# Mutating a minibinder against a bacterial Rieske domain-containing protein

The target is a bacterial Rieske domain-containing protein, or possibly one domain of it.

Target sequence: MLTCPQHGWSEFRLENTSRYSLSYLDDIAFEWLEQAIHGLENLYPFCVKGNLEPDRFLCVVSHWHCHIIIENDDRCPLDKDEIIHEFSDTNMLDFCRYLYEDISKNINEWASFVSYNNENTEVKFQELTNLLEKLRLLIISKEEYFGKGRGFT

The binder is a 71-residue minibinder with this starting sequence: RVLQSPDGHEYYSVYRLDGRWRVFQFAFAGGLQPNPRAPVFVTDDPDEIYEYLEPDDETRADLQEIIDAQR

Predicted structure:
Amino acid sequence: MLTCPQHGWSEFRLENTSRYSLSYLDDIAFEWLEQAIHGLENLYPFCVKGNLEPDRFLCVVSHWHCHIIIENDDRCPLDKDEIIHEFSDTNMLDFCRYLYEDISKNINEWASFVSYNNENTEVKFQELTNLLEKLRLLIISKEEYFGKGRGFT
Amino acid sequence: RVLQSPDGHEYYSVYRLDGRWRVFQFAFAGGLQPNPRAPVFVTDDPDEIYEYLEPDDETRADLQEIIDAQR
């Protein structure tokens, strides 16, 4: 879903979607983990944001699918023809599993993703570790809900 | 699937949980505030969602599909 960050960029892709290069202008690991924790904890749809420079990325994660929305940078979304929409059958639980795995795998790179101002990477590493553990426990606790929904309605 | 507001500045997710209909608002708001964590509208009657969102004809058809899929 998210590649190891390199030179201030990570590639985002879900099944049957285009690839999107997300820049370090957003601290993706922290922002996405916080949104996923809140969404999964309450079983609410949530959204995650990114910056494509110059375009803006939004992904709305619902229980049974994701909706990707791409808008241009001028903040004039009234031209519906310029808005890109993509859909993935990736469910909320699988999105959270991919997020957990991809951040965990490259936690040091994600802790320094937005470190152009020499912030304390060790503090960020510990914060990511805490967020990852919280998401891991929520994934386990919600597995039955999403297993029951498959083939249900 | 999310619905776009008539002015194009917001996106809405209409969601049913525990027999209650919830509307969530998402926007490309700047990095100063996160997207809302709670629903902006909750109702037991899905007809009230039409009054809340005030959809145009195209969006109304999409909203009807979303509601029917979650009965």

The site on the target spans strands bearing Cys47, Leu58, Val60, His67, Ile69 and Glu71, loops bearing Tyr44, Pro45 and His63, and the helical residues His38 and Lys80. Below, residues belong to the binder unless identified as the target's.

All structures and binding changes are computational predictions, unconfirmed by measurement. Each mutant is built from and compared with the current lead, initially the starting design, and only improvements are carried forward.

## F28W/A29K

Problem: In a binder loop, Phe28 rests against target Arg56, Phe57, Leu58, Ile69 and Glu71, while Ala29 grazes target Lys49. Would F28W/A29K be a gain or a loss for binding?

Solution: Neither, by prediction, so the current lead stays. Trp28 lies against target Lys49, Arg56 and Leu58, Lys29 finds no lasting partner, and Ala27 loses its backbone hydrogen bond to target Lys49. The larger ring seems to trade contacts without profit.

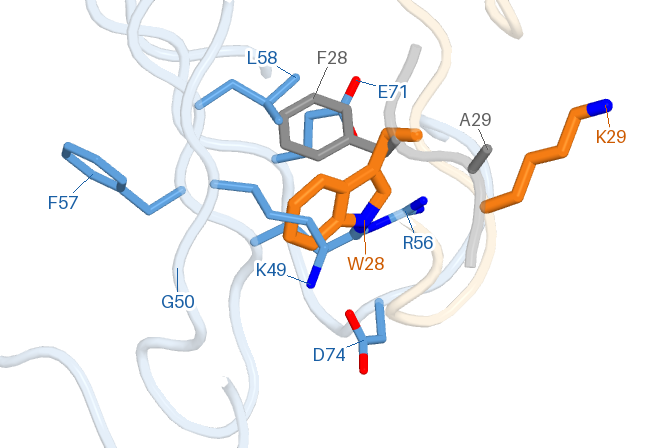
F28W/A29K near target Lys49, Arg56 and Leu58, with old side chains gray, new ones orange and target residues blue. The close-ups each come from a single predicted structure, whose polar contacts are dashed; the discussion ignores those that don't recur across predictions.

## P34G/R37L

Problem: Loop residue Pro34 has no stable target contact, while Arg37 lies against target His38 and makes a backbone hydrogen bond to it. In which direction, if any, does P34G/R37L move binding?

Solution: Upward: predicted binding improves, and this becomes the current lead. Leu37 stays against target His38, Gly34 brushes target Cys47 and Lys49, and Asp56 gains a salt bridge to target Lys80. Glycine may relax the loop while leucine suits the histidine ring, but their effects are not separated.

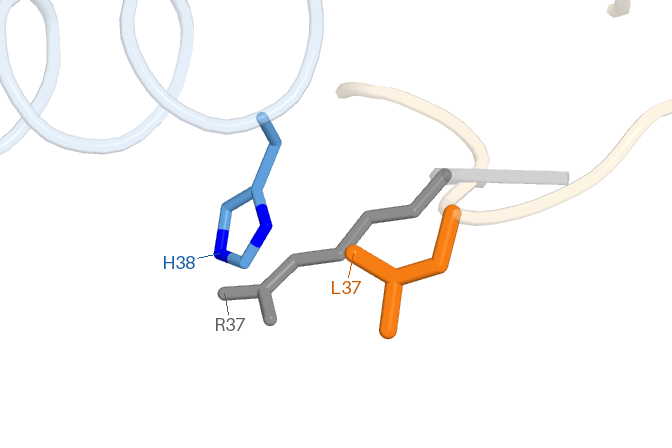
R37L beside target His38.

## R22F/L32A

Problem: Arg22, on the second strand, grazes target Tyr44, and loop residue Leu32 grazes target Gln35. Does R22F/L32A improve affinity?

Solution: No, predicted affinity drops sharply. Phe22 meets target Tyr44 and Pro45, Ala32 makes no lasting contact, and the binder docks differently. The new ring may compete for the patch that Phe24 already covers.

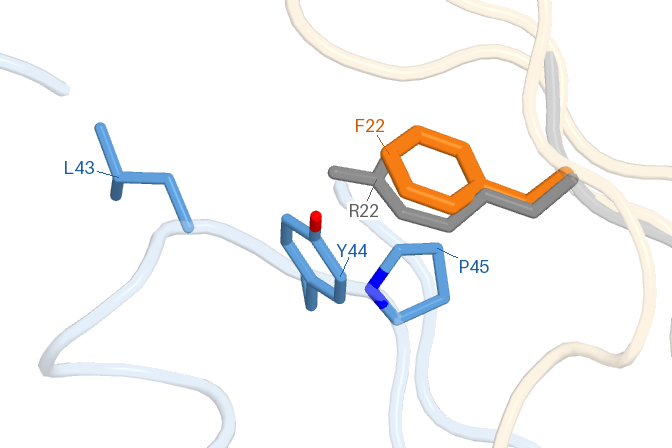
R22F near target Leu43, Tyr44 and Pro45, with the old binder laid onto the new pose.

## V2A/Q4R

Problem: In the N-terminal loop, Val2 touches target Val60 and His67, with a backbone hydrogen bond to the latter, and Gln4 touches target Lys80. Does V2A/Q4R bind better than, worse than or the same as the current lead?

Solution: Far better, by prediction, and it becomes the current lead. Ala2 keeps the backbone bond, while Arg4 hydrogen-bonds to the backbone of target Leu78 and lies along target Ile83. His9 gains contact with target Cys76, Tyr15 bonds to target Ser62, and Glu58 replaces Asp56 in pairing with target Lys80. Arginine's reach may secure this loop, though the smaller alanine could also contribute.

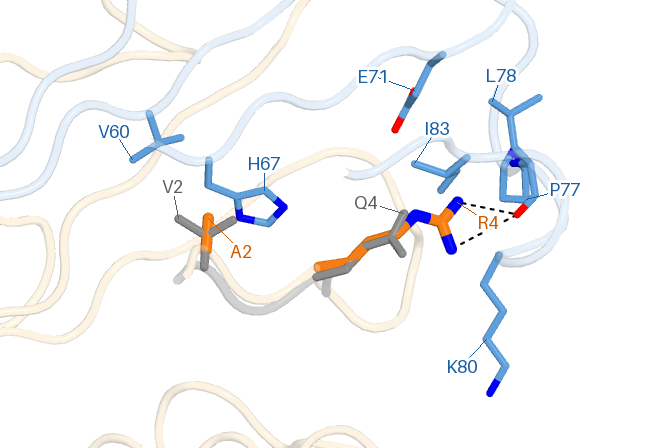
V2A/Q4R near target Val60, His67, Leu78 and Ile83.

## H9V/L37N

Problem: Loop residues His9 and Leu37 contact target Cys76 and His38, respectively. Say whether H9V/L37N hurts or helps binding.

Solution: It is predicted to hurt. Val9 loses hold of the target, and Asn37 touches target His38 without leucine's backbone hydrogen bond. Arg4 trades its bond to target Leu78 for a salt bridge with target Glu71. Both mutated loops may be less well anchored.

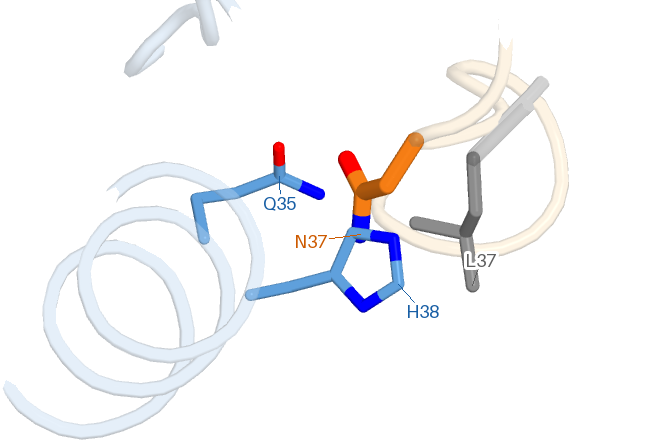
L37N near target Gln35 and His38.

## R4I/F26Y

Problem: Arg4 engages target Leu78 and Ile83, and Phe26, on the second strand, covers target Pro45, Phe46, Cys47 and Val60. Is R4I/F26Y likely to reinforce the interaction?

Solution: No, it is predicted to undermine it. Ile4 touches target Lys80 but cannot form arginine's hydrogen bond, and Tyr26 retains only target Cys47 and Val60. The added hydroxyl may fit poorly on this nonpolar patch.

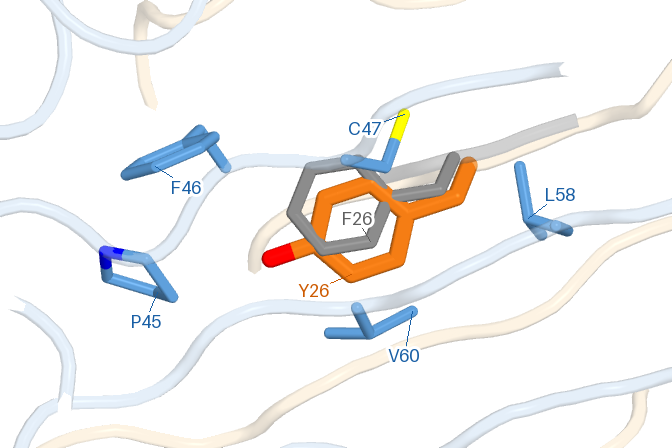
F26Y near target Pro45, Phe46, Cys47 and Val60.

## F28S/P39A

Problem: Phe28 spans the strands around target Leu58 and Ile69, and loop residue Pro39 leans on target Tyr44. Would F28S/P39A be a gain or a loss for binding?

Solution: A large predicted loss. Ser28 only skims target Leu58 and Glu71, and Ala39 has no stable contact. Both smaller side chains probably leave nonpolar surface uncovered.

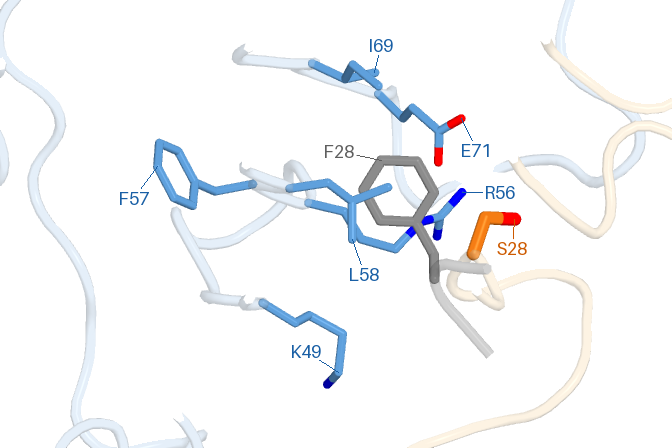
F28S near target Arg56, Phe57, Leu58, Ile69 and Glu71.

## R4V/N35Y

Problem: Arg4 reaches target Leu78 and Ile83, while loop residue Asn35 brushes target Cys47 and Lys49. Indicate the direction of any binding change for R4V/N35Y.

Solution: Downward: modelled binding deteriorates greatly. Val4 meets target Lys80, Tyr35 meets target Gln35, and the binder shifts, with Phe28 leaving target Phe57 and Ile69. Lost reach at position 4, added bulk at 35, or both may be responsible.

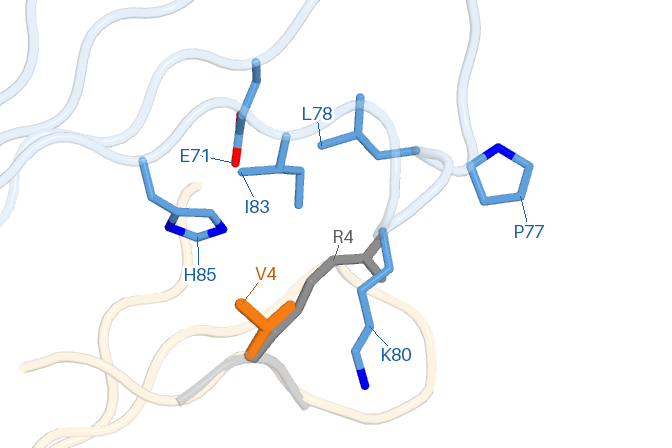
R4V near target Leu78, Lys80 and Ile83.

## H9Y/Y15L

Problem: His9 touches target Cys76. Tyr15, on the first strand, rests on target Pro45 and hydrogen-bonds to target Ser62 and the backbone of target His63. Is H9Y/Y15L better, worse or the same for binding?

Solution: About the same, as computed, so neither mutation is kept here. Tyr9 contacts target Pro77, Leu15 contacts target Tyr44 and Pro45, and Phe28 loses part of its patch. New nonpolar contacts may offset the lost hydrogen bonds.

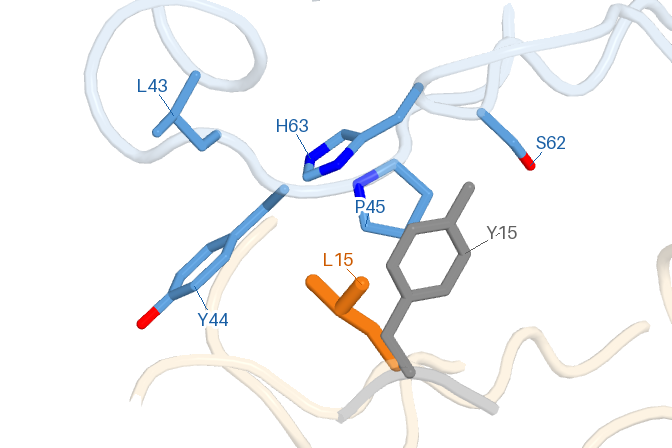
Y15L near target Tyr44, Pro45, Ser62 and His63.

## D7P/L17F

Problem: Loop residue Asp7 skims target Pro77, and Leu17, on the first strand, sits against target Tyr44. Say whether D7P/L17F hurts or helps binding.

Solution: It hurts predicted binding badly. Pro7 has no lasting contact, Phe17 moves to target Leu43, His63 and Tyr145, and the binder shifts. Proline may constrain the loop, or the larger ring may push the strand aside.

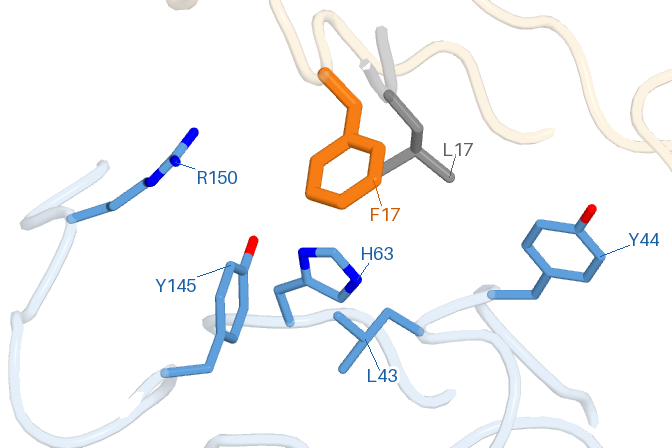
L17F near target Leu43, Tyr44, His63 and Tyr145.

## F24I/N35Q

Problem: Phe24, on the second strand, covers target Tyr44 and Pro45, and Asn35 lightly touches target Cys47 and Lys49. Is F24I/N35Q likely to reinforce the interaction?

Solution: No, it is expected to undermine it severely. The binder cannot be placed reliably, so no new contacts explain the result. Losing the aromatic ring against target Tyr44 is one possible cause.

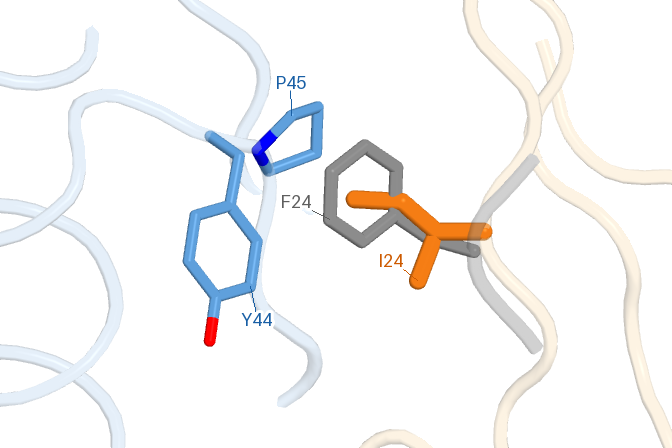
F24I with target Tyr44 and Pro45.

## Y15I/F28D

Problem: Tyr15 contacts target Pro45, Ser62 and His63, and Phe28 covers the patch around target Leu58. Would Y15I/F28D be a gain or a loss for binding?

Solution: A large computed loss. The binder shifts, Ile15 keeps only target Pro45, and Asp28 makes just a backbone hydrogen bond to target Arg56. A short carboxylate probably suits neither this nonpolar patch nor nearby target Glu71, although Y15I may share the blame.

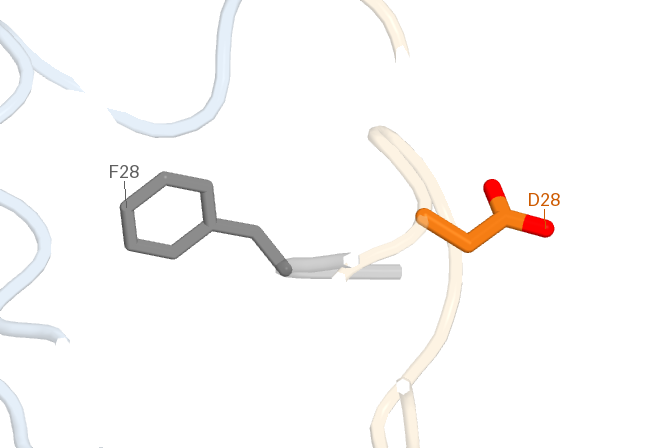
F28D, with the old binder laid onto the new pose and no target residue close enough to draw.

## G8M/N35E

Problem: Loop residue Gly8 grazes target Cys76, and Asn35 grazes target Cys47 and Lys49. Which way, if any, does G8M/N35E move binding?

Solution: Steeply downward, by prediction. Met8 settles against target Cys76 and Glu35 skims target Gln35, while Phe28 leaves target Phe57, Ile69 and Glu71 for target Cys47 and Lys49. The methionine contact apparently cannot compensate for this rearrangement.

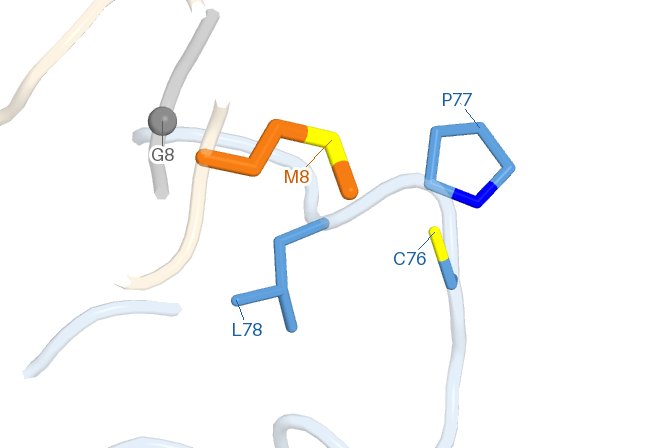
G8M near target Cys76, Pro77 and Leu78.

## A29W/N35D

Problem: Ala29 has no stable contact in the current lead, and Asn35 lies just within reach of target Cys47 and Lys49. Does A29W/N35D improve affinity?

Solution: No, modelled affinity drops. Trp29 only brushes target Arg56 and Asp35 only brushes target Gln35, while Leu37 gains target Phe46. These contacts do not explain the loss. Each Asn35 replacement accompanies a decline, but always alongside another mutation.

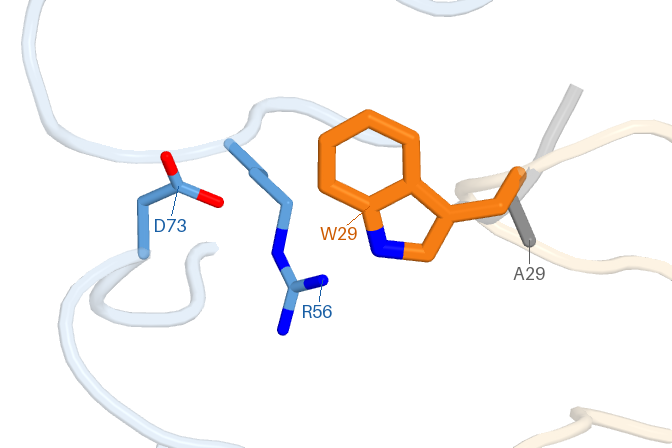
A29W near target Arg56 and Asp73.

## R1M/Y15L

Problem: Terminal Arg1 touches target His67 and Phe87 and makes a backbone hydrogen bond to target His65. Tyr15 bonds to target Ser62 and His63. Is R1M/Y15L better, worse or the same for binding?

Solution: Better, by prediction, and it becomes the current lead. Met1 keeps the backbone bond and the contact with target Phe87, and Leu15 lies against target Tyr44 and His63. Arg22 settles onto target Tyr44, and Asn35 onto target Cys47. Nonpolar side chains may suit these aromatic neighbours. Since H9Y/Y15L was neutral, Met1 may supply the gain, or Tyr9 may have masked a benefit of Leu15.

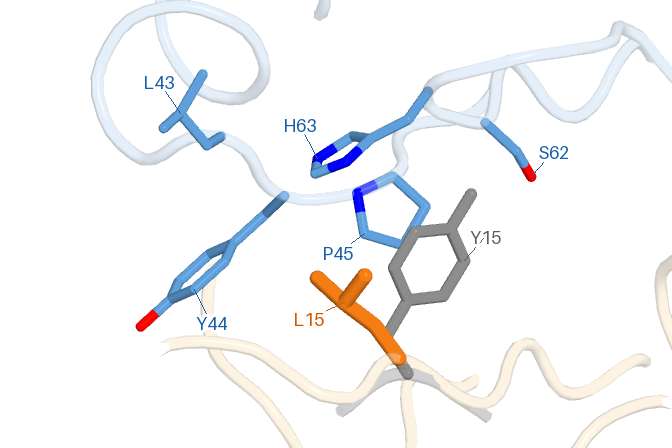
Y15L near target Tyr44, Pro45, Ser62 and His63.

## F24W/F26V

Problem: Phe24 covers target Tyr44 and Pro45, and Phe26 covers target Pro45, Phe46, Cys47 and Val60. Say whether F24W/F26V hurts or helps binding.

Solution: It is predicted to hurt greatly. Trp24 keeps the same partners, but Val26 loses target Phe46 and Cys47, and the binder shifts. Valine may underfill its patch, while tryptophan may crowd the adjacent one.

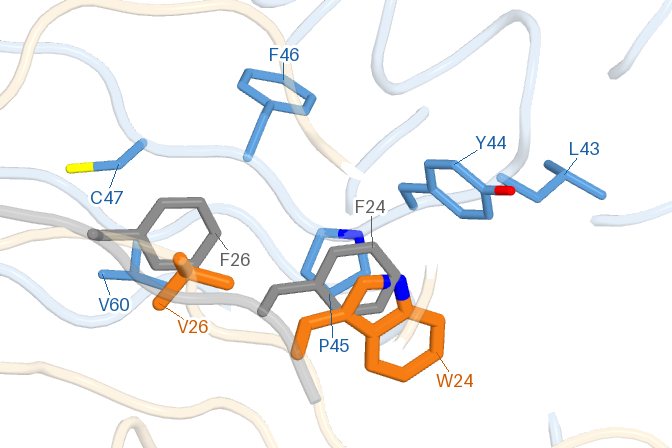
F24W/F26V near target Tyr44, Pro45, Phe46, Cys47 and Val60.

## Y11F/L32M

Problem: Tyr11, on the first strand, touches target Ile69 and hydrogen-bonds to target Glu71. Leu32 now rests against target Glu31 and Gln35. Is Y11F/L32M likely to reinforce the interaction?

Solution: No, the modelled interaction is much weaker. Phe11 keeps only target Ile69, Met32 merely grazes target Arg56, and the binder shifts. Removing the hydroxyl that bonds to target Glu71 is a plausible cause, though the lost helix contacts may matter too.

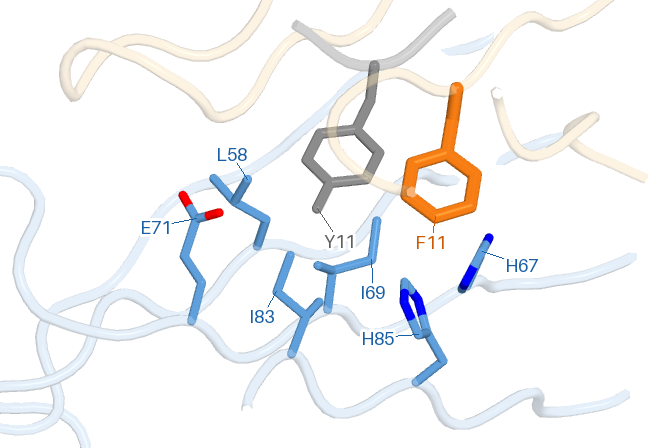
Y11F near target Ile69 and Glu71.

## R4M/F28W

Problem: Arg4 engages target Leu78 and Ile83. Phe28 covers the patch around target Leu58 and now makes a backbone hydrogen bond to target Lys49. Is R4M/F28W likely to strengthen the interaction?

Solution: No, it is expected to leave it about as it is, and the current lead stays. Met4 touches target Lys80, to which Pro6 gains a backbone hydrogen bond as Glu58 loses its salt bridge. Trp28 keeps its backbone bond and contacts target Lys49, Arg56 and Leu58. A long, unbranched side chain and another aromatic ring seem adequate substitutes.

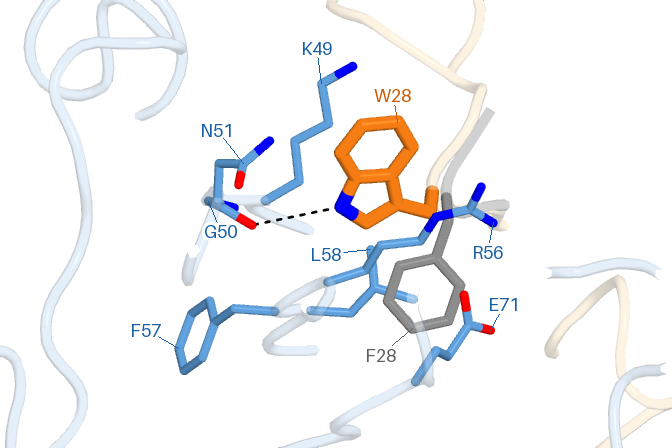
F28W near target Lys49, Arg56 and Leu58.

## M1S/A2G

Problem: Met1 and Ala2 touch target Phe87 and Val60, respectively, and make backbone hydrogen bonds to target His65 and His67. Would M1S/A2G be a gain or a loss for binding?

Solution: A large predicted loss. Ser1 touches target His65 and His67, Gly2 detaches, and the backbone bonds vanish. The binder shifts, and Arg4 and Tyr11 lose their hydrogen bonds to target Leu78 and Glu71. A more flexible, less hydrophobic terminus probably anchors poorly.

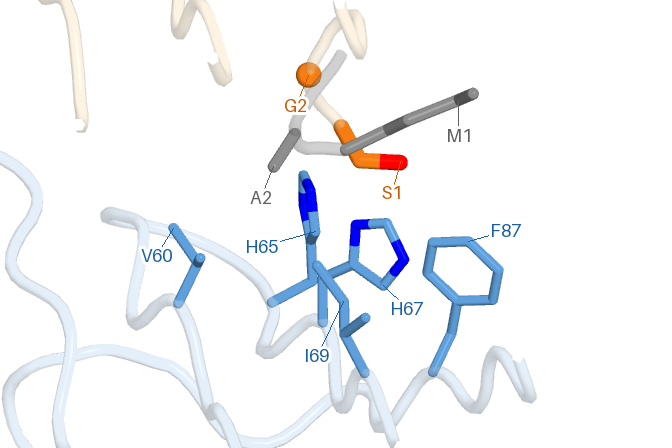
M1S/A2G near target Val60, His65, His67 and Phe87.

## What this target wants from a binder

The best design carries R1M/V2A/Q4R/Y15L/P34G/R37L. Its interface is confidently modelled, and it is predicted to bind far better than the start.

Final sequence: MALRSPDGHEYYSVLRLDGRWRVFQFAFAGGLQGNPLAPVFVTDDPDEIYEYLEPDDETRADLQEIIDAQR

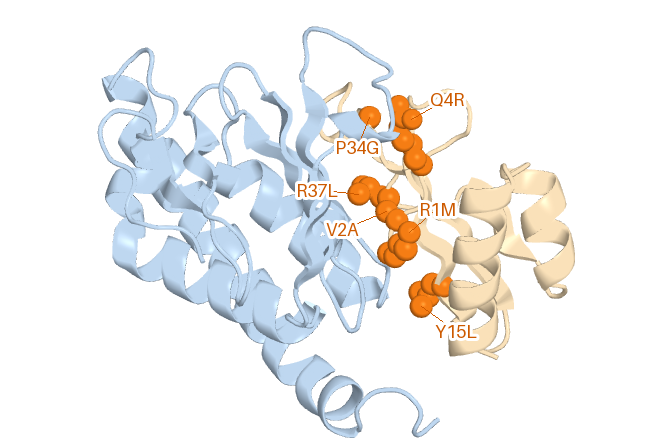
The final complex, with the target pale blue, the binder pale orange and side chains that differ from the start as orange spheres.

The predictions favor an aromatic centre: Phe24 over target Tyr44 and Pro45, Phe26 over target Phe46, Cys47 and Val60, and Phe28 around target Leu58, where tryptophan also appears tolerated. Beside it, they favor tyrosine at 11, bonded to target Glu71, and leucines at 15 and 17 against target Tyr44.

At the edges, they favor Met1 and Ala2 holding the backbone against target His65 and His67, a long side chain such as arginine or methionine at 4, and a loop combining Gly34, Asn35 and Leu37 near target Cys47 and His38. Acidic Asp56 and Glu58 pair with target Lys80.

The predictions disfavor small or polar replacements in the aromatic centre, phenylalanine at 11, 17 or 22, β-branched residues at 4, replacing Asn35, and trimming the N-terminal side chains to serine and glycine. Because every mutant carries paired mutations, each single-position preference remains an inference.